# Editing a nanobody against a phage tail assembly protein

The target is a phage tail assembly protein from the Rhizobium/Agrobacterium group, or possibly one domain of it: MPDIDFSDYEPLADGASSADHAGDAAGPRIEALEPTAGERSYVLLAPRRVDGEPLRRITLRALTQQDLDDVANGEIASRRLLLCRLAGLHPDIIRSLIWPDSEAIHQMFIDMLPDFLKD

The starting binder is a 126-residue nanobody: QVQLVESGGGPVEAGGSLRLSCAASGRTRGVAVMAWFRQAPGKEREFLSVLYLNSGRTSIADSVKGRFTMSRDPAKITVYLQMNGLKPEDTAVYYCAAGGPKTLFKIPQGDAYDDWGQGTQVTVSS

Here is the predicted structure of the unmutated complex.
């Protein structure tokens, strides 16, 4: 497979710093037709109340290629941060779980990882 | 396999500065990160810094934050460790390491790195 060379896609030299230049070049609009595909869920033994709303189930969405790219570029530097991103939950919520719930969610998350990230 | 060659070590007086270099060669295509470690006599190997080759992002260990900076040569696989405000406690052998994608969540863990240089001695006199 030939390497993708992103230098062909880099903007010309800097000198512009406005938000209308960077990051606004939209690609296609993409929506999941099966948004629950590849999800895994776990029902908490000890549910929480988060900002007034009950939290009884934690659902981890499937990993995307973008998630793995963010790990490779250092944007996500730990398993815990990746787990929180897949759960859509603030890290303090994960820290609040009783140990059996925390252990179960972390194991579910590990089982979802590609092999090169599991150890 | 990746060959790593460190250079730039040597004696330096306290308060001084050194810049270490690590040149990578060989099969570098699979390298995701390059890192600096050091090992002082009688101590465990200590993680200092990492550079993510895909993004250029770096992370520095708290023990040397503010004094050490990691960077890369944009034209080749060479990384640098700029060390300022050196103290006698910084005396150690400094090692460069390279890791592939499997190193990504195990950055401070030396045994997660695939390839190592032979090290360069830094000696800081008072």
């Amino acid at each position: 497979m030939p390497d993708i060379d992103f230098s062909d896609y880099e903007p010309l030299a800097d000198g512009a710093s406005s938000a209308d230049h960077a990051g606004d070049a939209a690609g296609p609009r993409i929506e999941a037709l099966e948004p629950t595909a590849g999800e895994r869920s776990y029902v908490l033994l000890a549910p929480r109340r988060v900002d007034g709303e009950p939290l009884r189930r934690i659902t981890l969405r499937a990993l995307t290629q973008q998630d793995l790219d963010d790990v490779a570029n250092g944007e996500i530097a730990s398993r815990r941060l990746l787990l929180c991103r897949l759960a859509g939950l603030h890290p303090d919520i994960i820290r609040s779980l009783i140990w059996p719930d925390s252990e179960a969610i972390h194991q579910m998350f590990i089982d979802m990882l590609p092999d090169f990230l599991k150890d | 396999q990746v060959q790593l060659v460190e250079s730039g070590g040597g004696p330096v007086e306290a308060g001084g500065s050194l810049r270490l270099s690590c040149a990578a060669s060989g099969r570098t295509r699979g390298v995701a990160v390059m890192a600096w470690f050091r090992q002082a006599p009688g101590k465990e190997r200590e993680f200092l810094s990492v550079l993510y080759l895909n993004s250029g992002r770096t992370s520095i260990a708290d023990s040397v934050k503010g004094r050490f900076t990691m960077s890369r040569d944009p034209a080749k696989i060479t990384v640098y460790l700029q060390m300022n405000g050196l103290k006698p406690e910084d005396t150690a052998v400094y090692y460069c390491a390279a890791g592939g994608p499997k190193t990504l969540f195990k950055i401070p863990q030396g045994d997660a790195y695939d390839d190592w240089g032979q090290g360069t001695q830094v000696t800081v006199s008072s």

The site centres on target residues V71 to L82, a stretch of helix and loop, together with F116, L117 and D119 near the C-terminus. Numbering runs sequentially along each chain, with no antibody scheme.

In the binder's CDR2, Y52 rests on target N73 and G74, S55 hydrogen-bonds to the N73 backbone, and R57 forms a salt bridge with E75. In CDR3, P101 meets target F116, L104 lies against V71 and A72, and F105 sits among V71, A77, S78, R79, L82 and L117. Binder K106 hydrogen-bonds to the backbone of target D119, close to the like charge of R79.

All structures and binding changes here come from a model's predictions, and none is measured. Each candidate is built on the current lead, the best design so far, and compared with it.

## R57K and P108D

Q: Does the R57K, P108D candidate gain or lose predicted affinity for the target?

A: It gains predicted affinity. Binder K57 keeps arginine's contact with target G74 and its salt bridge to E75, and adds a hydrogen bond to the G74 backbone. In CDR3, D108 touches target M1, where proline had no steady partner. The pose also shifts, and binder N54 finds a hydrogen bond to target N73. Neither edit can take sole credit, and both enter the current lead.

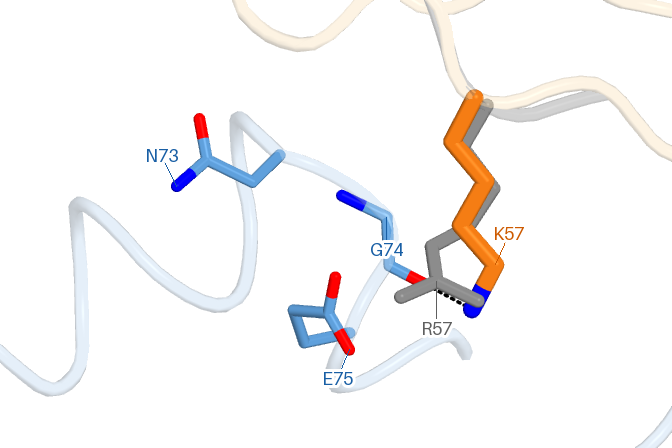
R57K beside target N73, G74 and E75, with the old side chain gray, the new one orange and target residues blue. Only one of the repeated predictions is pictured each time, with dashes for its possible hydrogen bonds; the discussion ignores those that don't recur across predictions.

## Y52F and K106R

Q: Does modelled binding drop with Y52F and K106R?

A: Yes, it drops sharply, and the model cannot place the binder with confidence. In the current lead, Y52 lies against target N73 and G74, while K106 touches D119 near R79. Phenylalanine removes a hydroxyl beside a polar surface, and arginine keeps a positive charge near another. Either might contribute, and both are discarded.

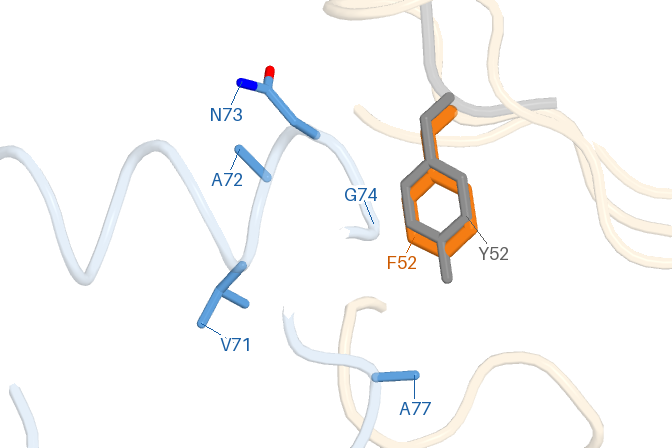
Y52F with target V71 to G74 and A77.

## N54G

Q: How does N54G affect the computed favourability of binding?

A: It goes down. The binder's N54, in CDR2, hydrogen-bonds to target N73, whereas glycine only grazes N73 and P11. The pose moves, and binder K106 loses its packing on target D119. The cost may come from the missing bond or from that wider movement. N54 stays.

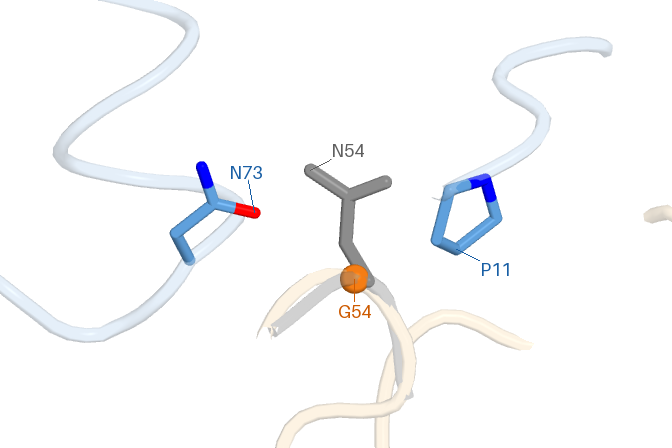
N54G near target P11 and N73, with the old binder laid onto the new pose.

## A32I and K102Y

Q: Do A32I and K102Y give the target a stronger predicted partner than the current lead?

A: Yes, a stronger one is predicted. In CDR1, A32 has no steady contact, but isoleucine reaches target F6 and A72. In CDR3, K102 only brushes target F116, while tyrosine packs against F116 and M1. Together, the larger nonpolar surfaces plausibly outweigh what the shifted pose gives up: binder K57's hydrogen bond to target G74 and salt bridge to E75. Both edits join the current lead.

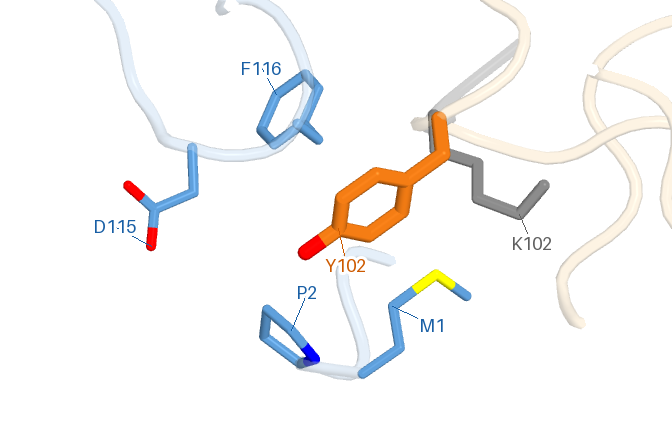
K102Y with target M1, P2, D115 and F116, the old binder laid onto the new pose.

## P101A and F105Y

Q: True or false: P101A and F105Y change predicted binding very little.

A: False; predicted binding deteriorates badly, leaving no reliable pose. Binder P101 had rested on target M1 and F116, and F105 in the largely nonpolar pocket around V71, L82 and L117. Alanine loosens the loop, while tyrosine brings a hydroxyl that the pocket may not accommodate. The two effects cannot be separated, and neither edit is kept.

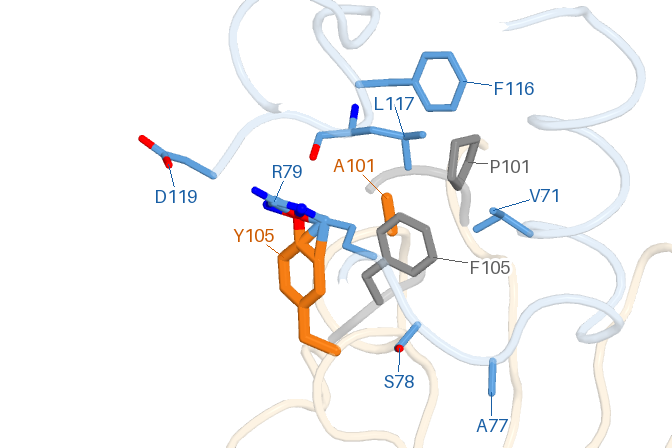
F105Y and P101A, with target residues including V71, R79, F116 and L117.

## F105R

Q: Is F105R expected to increase the binder's affinity?

A: No; a large decrease is expected, and no convincing complex emerges. This edit alone replaces the ring nestled against target V71, L82 and L117 with a charged group. Burying that charge is probably costly, especially beside the positive target R79. F105 stays.

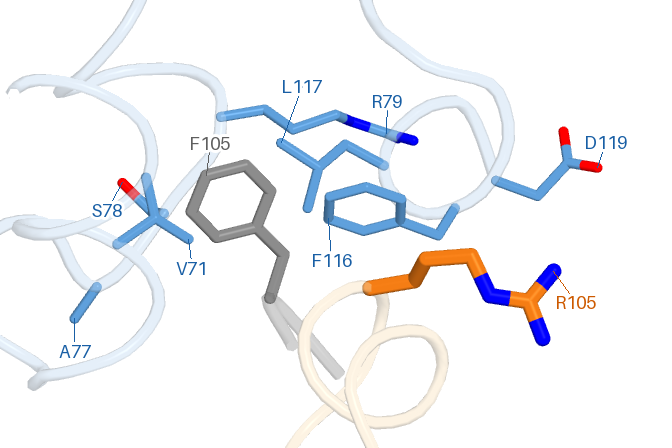
F105R laid onto the earlier design's pose, among target residues including V71, R79 and L117.

## R29S and N54G

Q: Does the R29S, N54G candidate gain or lose modelled affinity?

A: Neither; modelled affinity is about the same. Binder position 29, in CDR1, has no steady contact as arginine or serine. G54 again gives up the hydrogen bond to target N73, this time with no clear penalty. The contacts don't explain the difference, but that bond appears dispensable in this setting. The current lead stands.

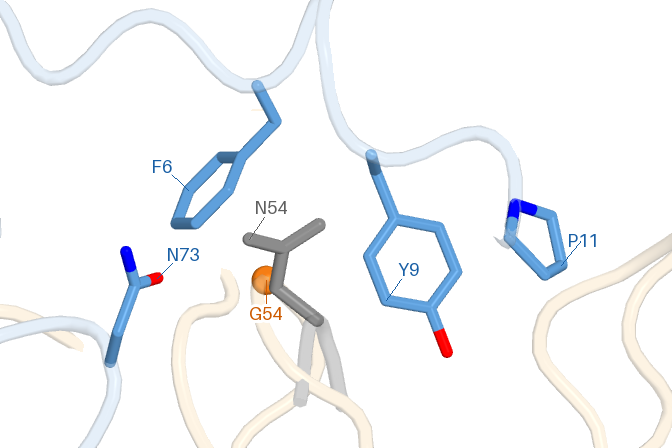
N54G with target F6, Y9, P11 and N73.

## K57T and F105P

Q: Does predicted binding drop with K57T and F105P?

A: Yes, it drops steeply, with no dependable pose. Threonine shortens the binder side chain that lay on target G74. Proline removes the ring from the V71, L82 and L117 pocket and constrains the CDR3 backbone. The earlier F105R result makes the pocket a likely cause, though K57T may contribute. Both are dropped.

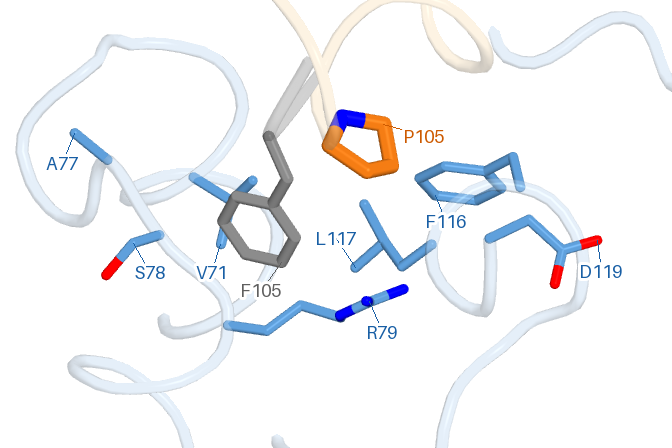
F105P laid onto the earlier design's pose, with target residues including V71, R79 and L117.

## R29L

Q: What does R29L do to the computed favourability of binding?

A: It is essentially unaffected. Neither arginine nor leucine makes a lasting target contact from this CDR1 position, so the added nonpolar surface seems to have nothing to settle against. The current lead keeps R29.

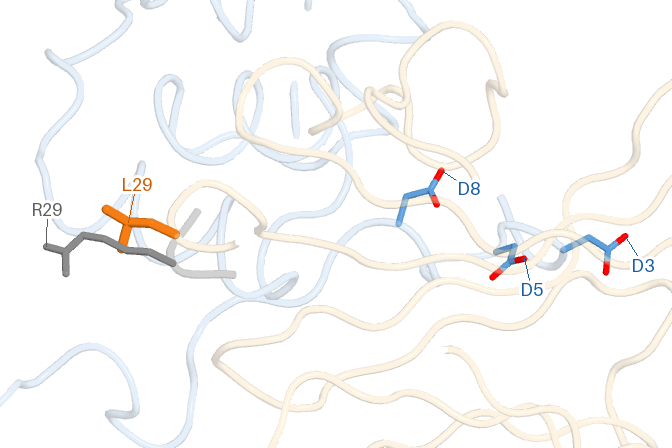
R29L with target D3, D5 and D8.

## P101K

Q: Does P101K give the target a stronger predicted partner?

A: Yes, the model predicts a stronger partner. Binder P101 touches target M1 and F116; lysine keeps F116 and trades M1 for F6. Binder N54 also gains contact with target P11. Lysine's long hydrocarbon stem may suit the aromatic rings, and its charge may suit the target's acidic N-terminal loop, although it forms no salt bridge. P101K enters the current lead.

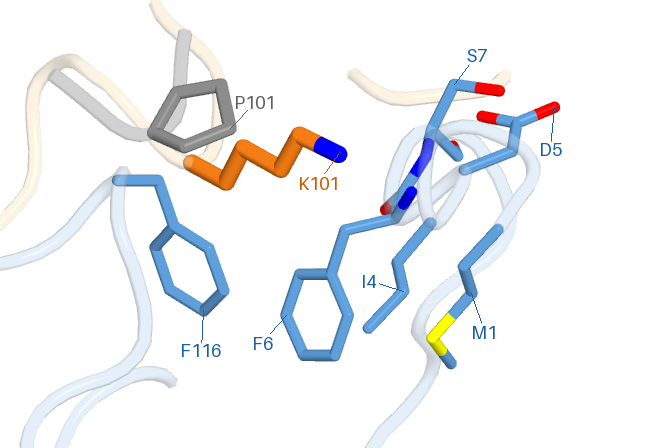
P101K with target M1, I4 to S7 and F116.

## R29E and N54R

Q: True or false: R29E and N54R change modelled binding very little.

A: True, in the model. In the current lead, R29 now forms a salt bridge with target D8; glutamate loses it and only skims E10. R54 exchanges the hydrogen bond to target N73 for packing and backbone hydrogen bonds at P11 and L12. Binder K101 leaves target F6 and bonds to the S7 backbone. Gains and losses may cancel, and neither edit is adopted.

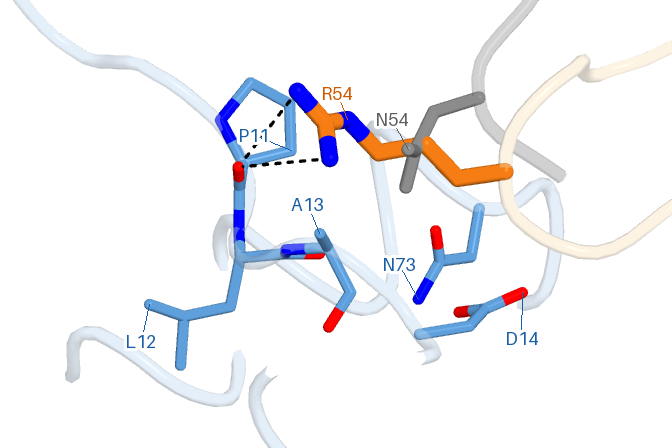
N54R with target P11 to D14 and N73.

## G30A and I32R

Q: Are G30A and I32R expected to increase affinity?

A: No; a large decrease is expected. Binder position 30 stays marginal, grazing target D3 instead of S7. R32 gives up isoleucine's packing on target A72 for a hydrogen bond to the I4 backbone. Binder F105 adds target I76, but N54 loses P11 and K101 loses F6. The lost packing may outweigh the new bond, or CDR1 may need glycine's flexibility. Both edits are set aside.

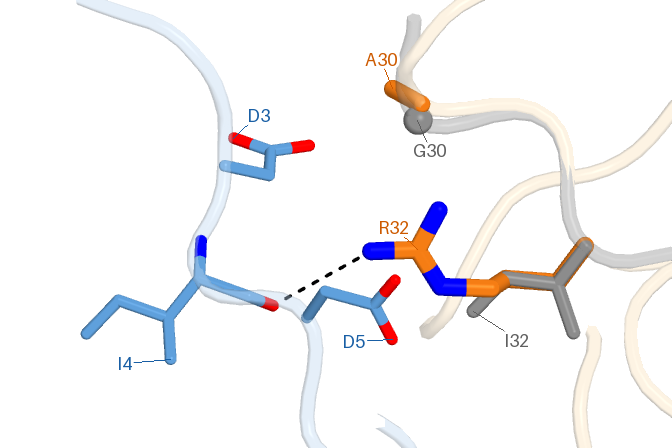
I32R and G30A with target D3, I4 and D5, the old binder laid onto the new pose.

## K57H and K106R

Q: Does the K57H, K106R candidate gain or lose predicted affinity?

A: It loses predicted affinity. Binder K57 has regained its salt bridge to target E75 in the current lead. Histidine, shorter and mostly neutral, keeps only the G74 contact. Binder position 106 scarcely reaches target D119 with either side chain. The missing salt bridge is the visible change, though K106R is not tested alone. Both lysines stay.

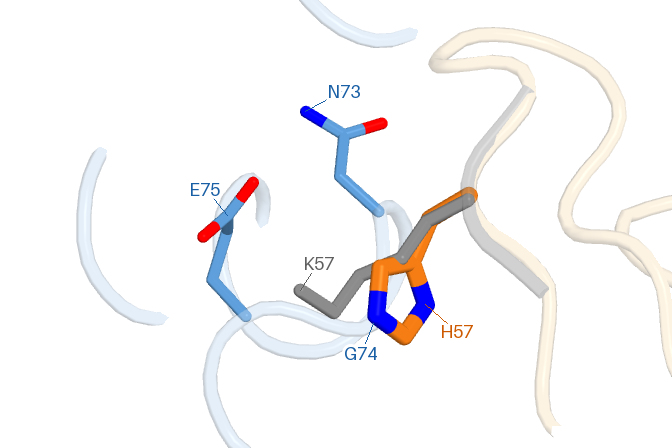
K57H beside target N73, G74 and E75.

## S55A and K57L

Q: Does computed binding drop with S55A and K57L?

A: Yes, it drops a long way, and the binder's placement becomes uncertain. Alanine lacks the hydroxyl with which S55 can bond to the target's N73 backbone, and leucine cannot pair with E75. Removing both polar groups probably loosens CDR2's hold on this turn. Neither edit is carried forward.

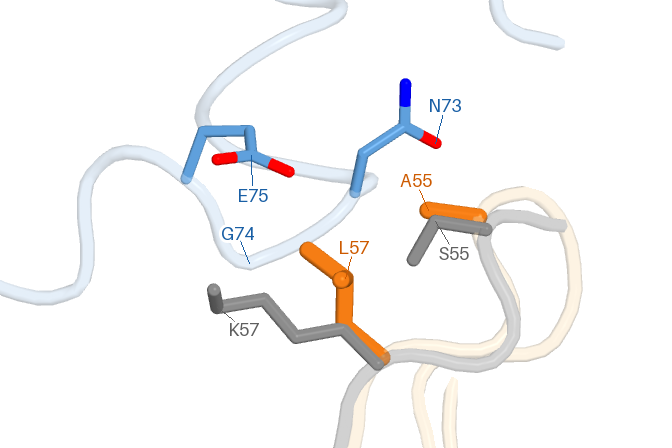
K57L and S55A laid onto the earlier design's pose, by target N73, G74 and E75.

## R29Q and F105R

Q: How do R29Q and F105R affect the predicted favourability of binding?

A: It goes far down, with no trustworthy pose. Glutamine cannot keep the salt bridge to target D8, and arginine again puts charge at the pocket beside target R79. F105R did comparable damage alone, while other position 29 candidates held steady, so it is the likelier cause. The current lead is unchanged.

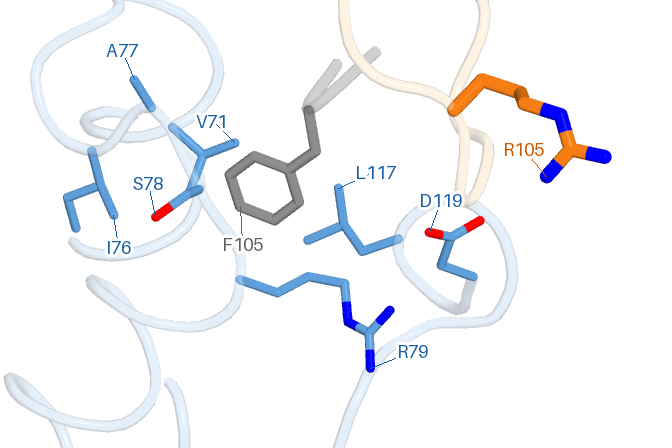
F105R laid onto the earlier design's pose, with target residues including V71, I76, R79 and L117.

## S55E

Q: Does S55E give the target a stronger modelled partner?

A: No, a much weaker one in the model, which finds no convincing arrangement. Binder S55 sits against target N73 and hydrogen-bonds to its backbone. Glutamate is longer, cannot normally donate a hydrogen bond, and brings negative charge toward E75. A small donor seems to fit this spot, so S55 stays.

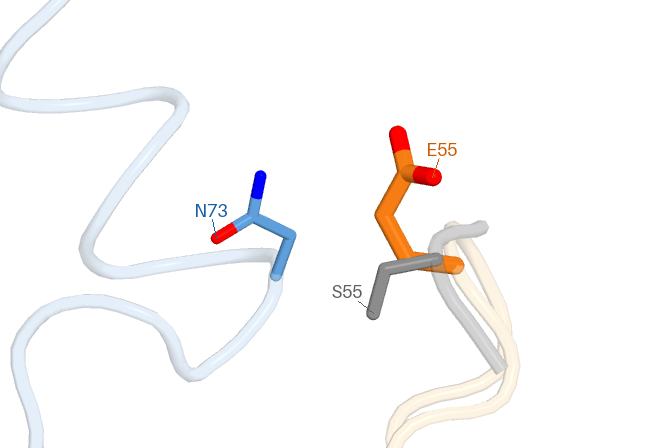
S55E beside target N73.

## F105M

Q: True or false: F105M changes predicted binding very little.

A: False; predicted binding deteriorates, though the complex holds together. Methionine keeps the ring's contacts with target V71, S78, R79, L82 and L117 but misses A77. Binder R29 also loses its salt bridge to target D8. A flexible nonpolar chain appears to fill the pocket less well than a flat ring. F105 remains.

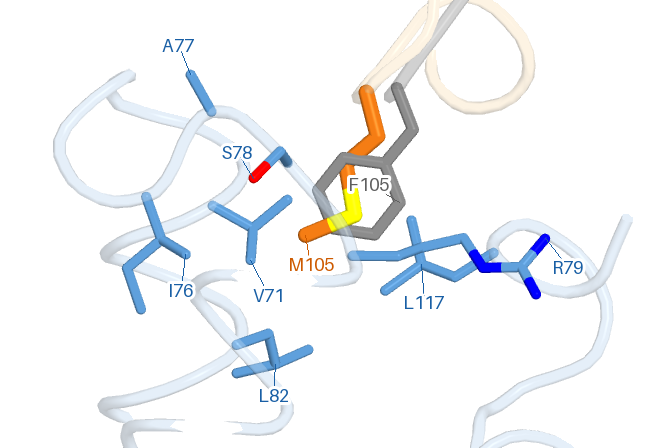
F105M among target V71, I76 to R79, L82 and L117.

## F105H

Q: Is F105H expected to increase affinity?

A: No; a large decrease is expected, and the model settles on no firm pose. Histidine keeps a ring, but it is smaller and more polar than the one lying against target V71, L82 and L117. Ring shape alone seems insufficient for this pocket, and the edit is not kept.

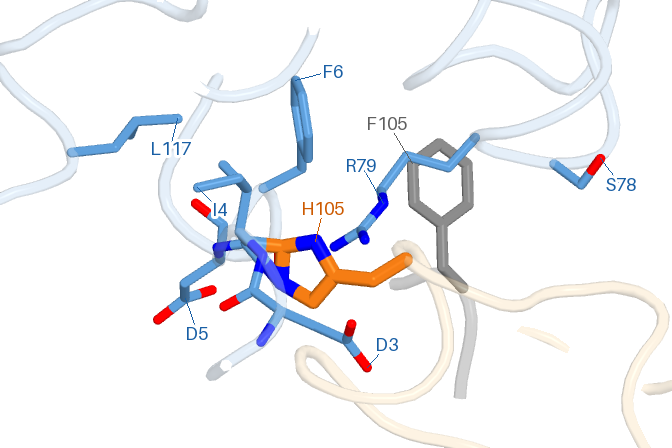
F105H with target D3 to F6, S78, R79 and L117.

## The resulting design and the target's preferences

The best design overall carries A32I, R57K, P101K, K102Y and P108D: QVQLVESGGGPVEAGGSLRLSCAASGRTRGVIVMAWFRQAPGKEREFLSVLYLNSGKTSIADSVKGRFTMSRDPAKITVYLQMNGLKPEDTAVYYCAAGGKYTLFKIDQGDAYDDWGQGTQVTVSS

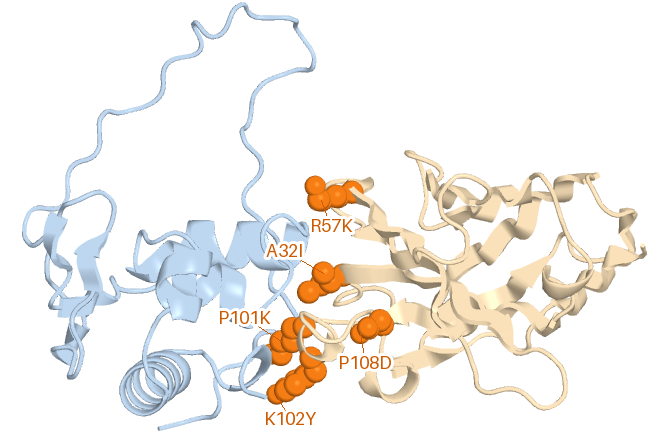
The whole final complex, target pale blue and binder pale orange, with side chains that differ from the start as orange spheres.

Its predicted binding is far better than the starting nanobody's, with moderate confidence in the interface. Only P101K shows its benefit alone; the other edits arrive in pairs.

Most clearly, the predictions favor phenylalanine at binder position 105, in the target pocket formed by V71, A77, S78, R79, L82 and L117. Methionine costs some predicted affinity, and every candidate with a polar residue, a charge or proline there loses far more. Around this anchor, the favored design packs binder I32 and L104 against the target's V71–A72 patch, K101 on F6 and F116, and Y102 on F116.

At the target's N73–E75 turn, the predictions favor a small hydrogen-bond donor at binder position 55 and a long positive side chain at 57, with Y52 alongside, though the evidence for 52 and 57 comes from paired edits. Binder positions 29 and 54 look more forgiving, apart from one loss with glycine at 54. The changes they argue against are polarity in the F105 pocket, glutamate at 55, the G30A and I32R pairing, and stripping the polar groups from CDR2.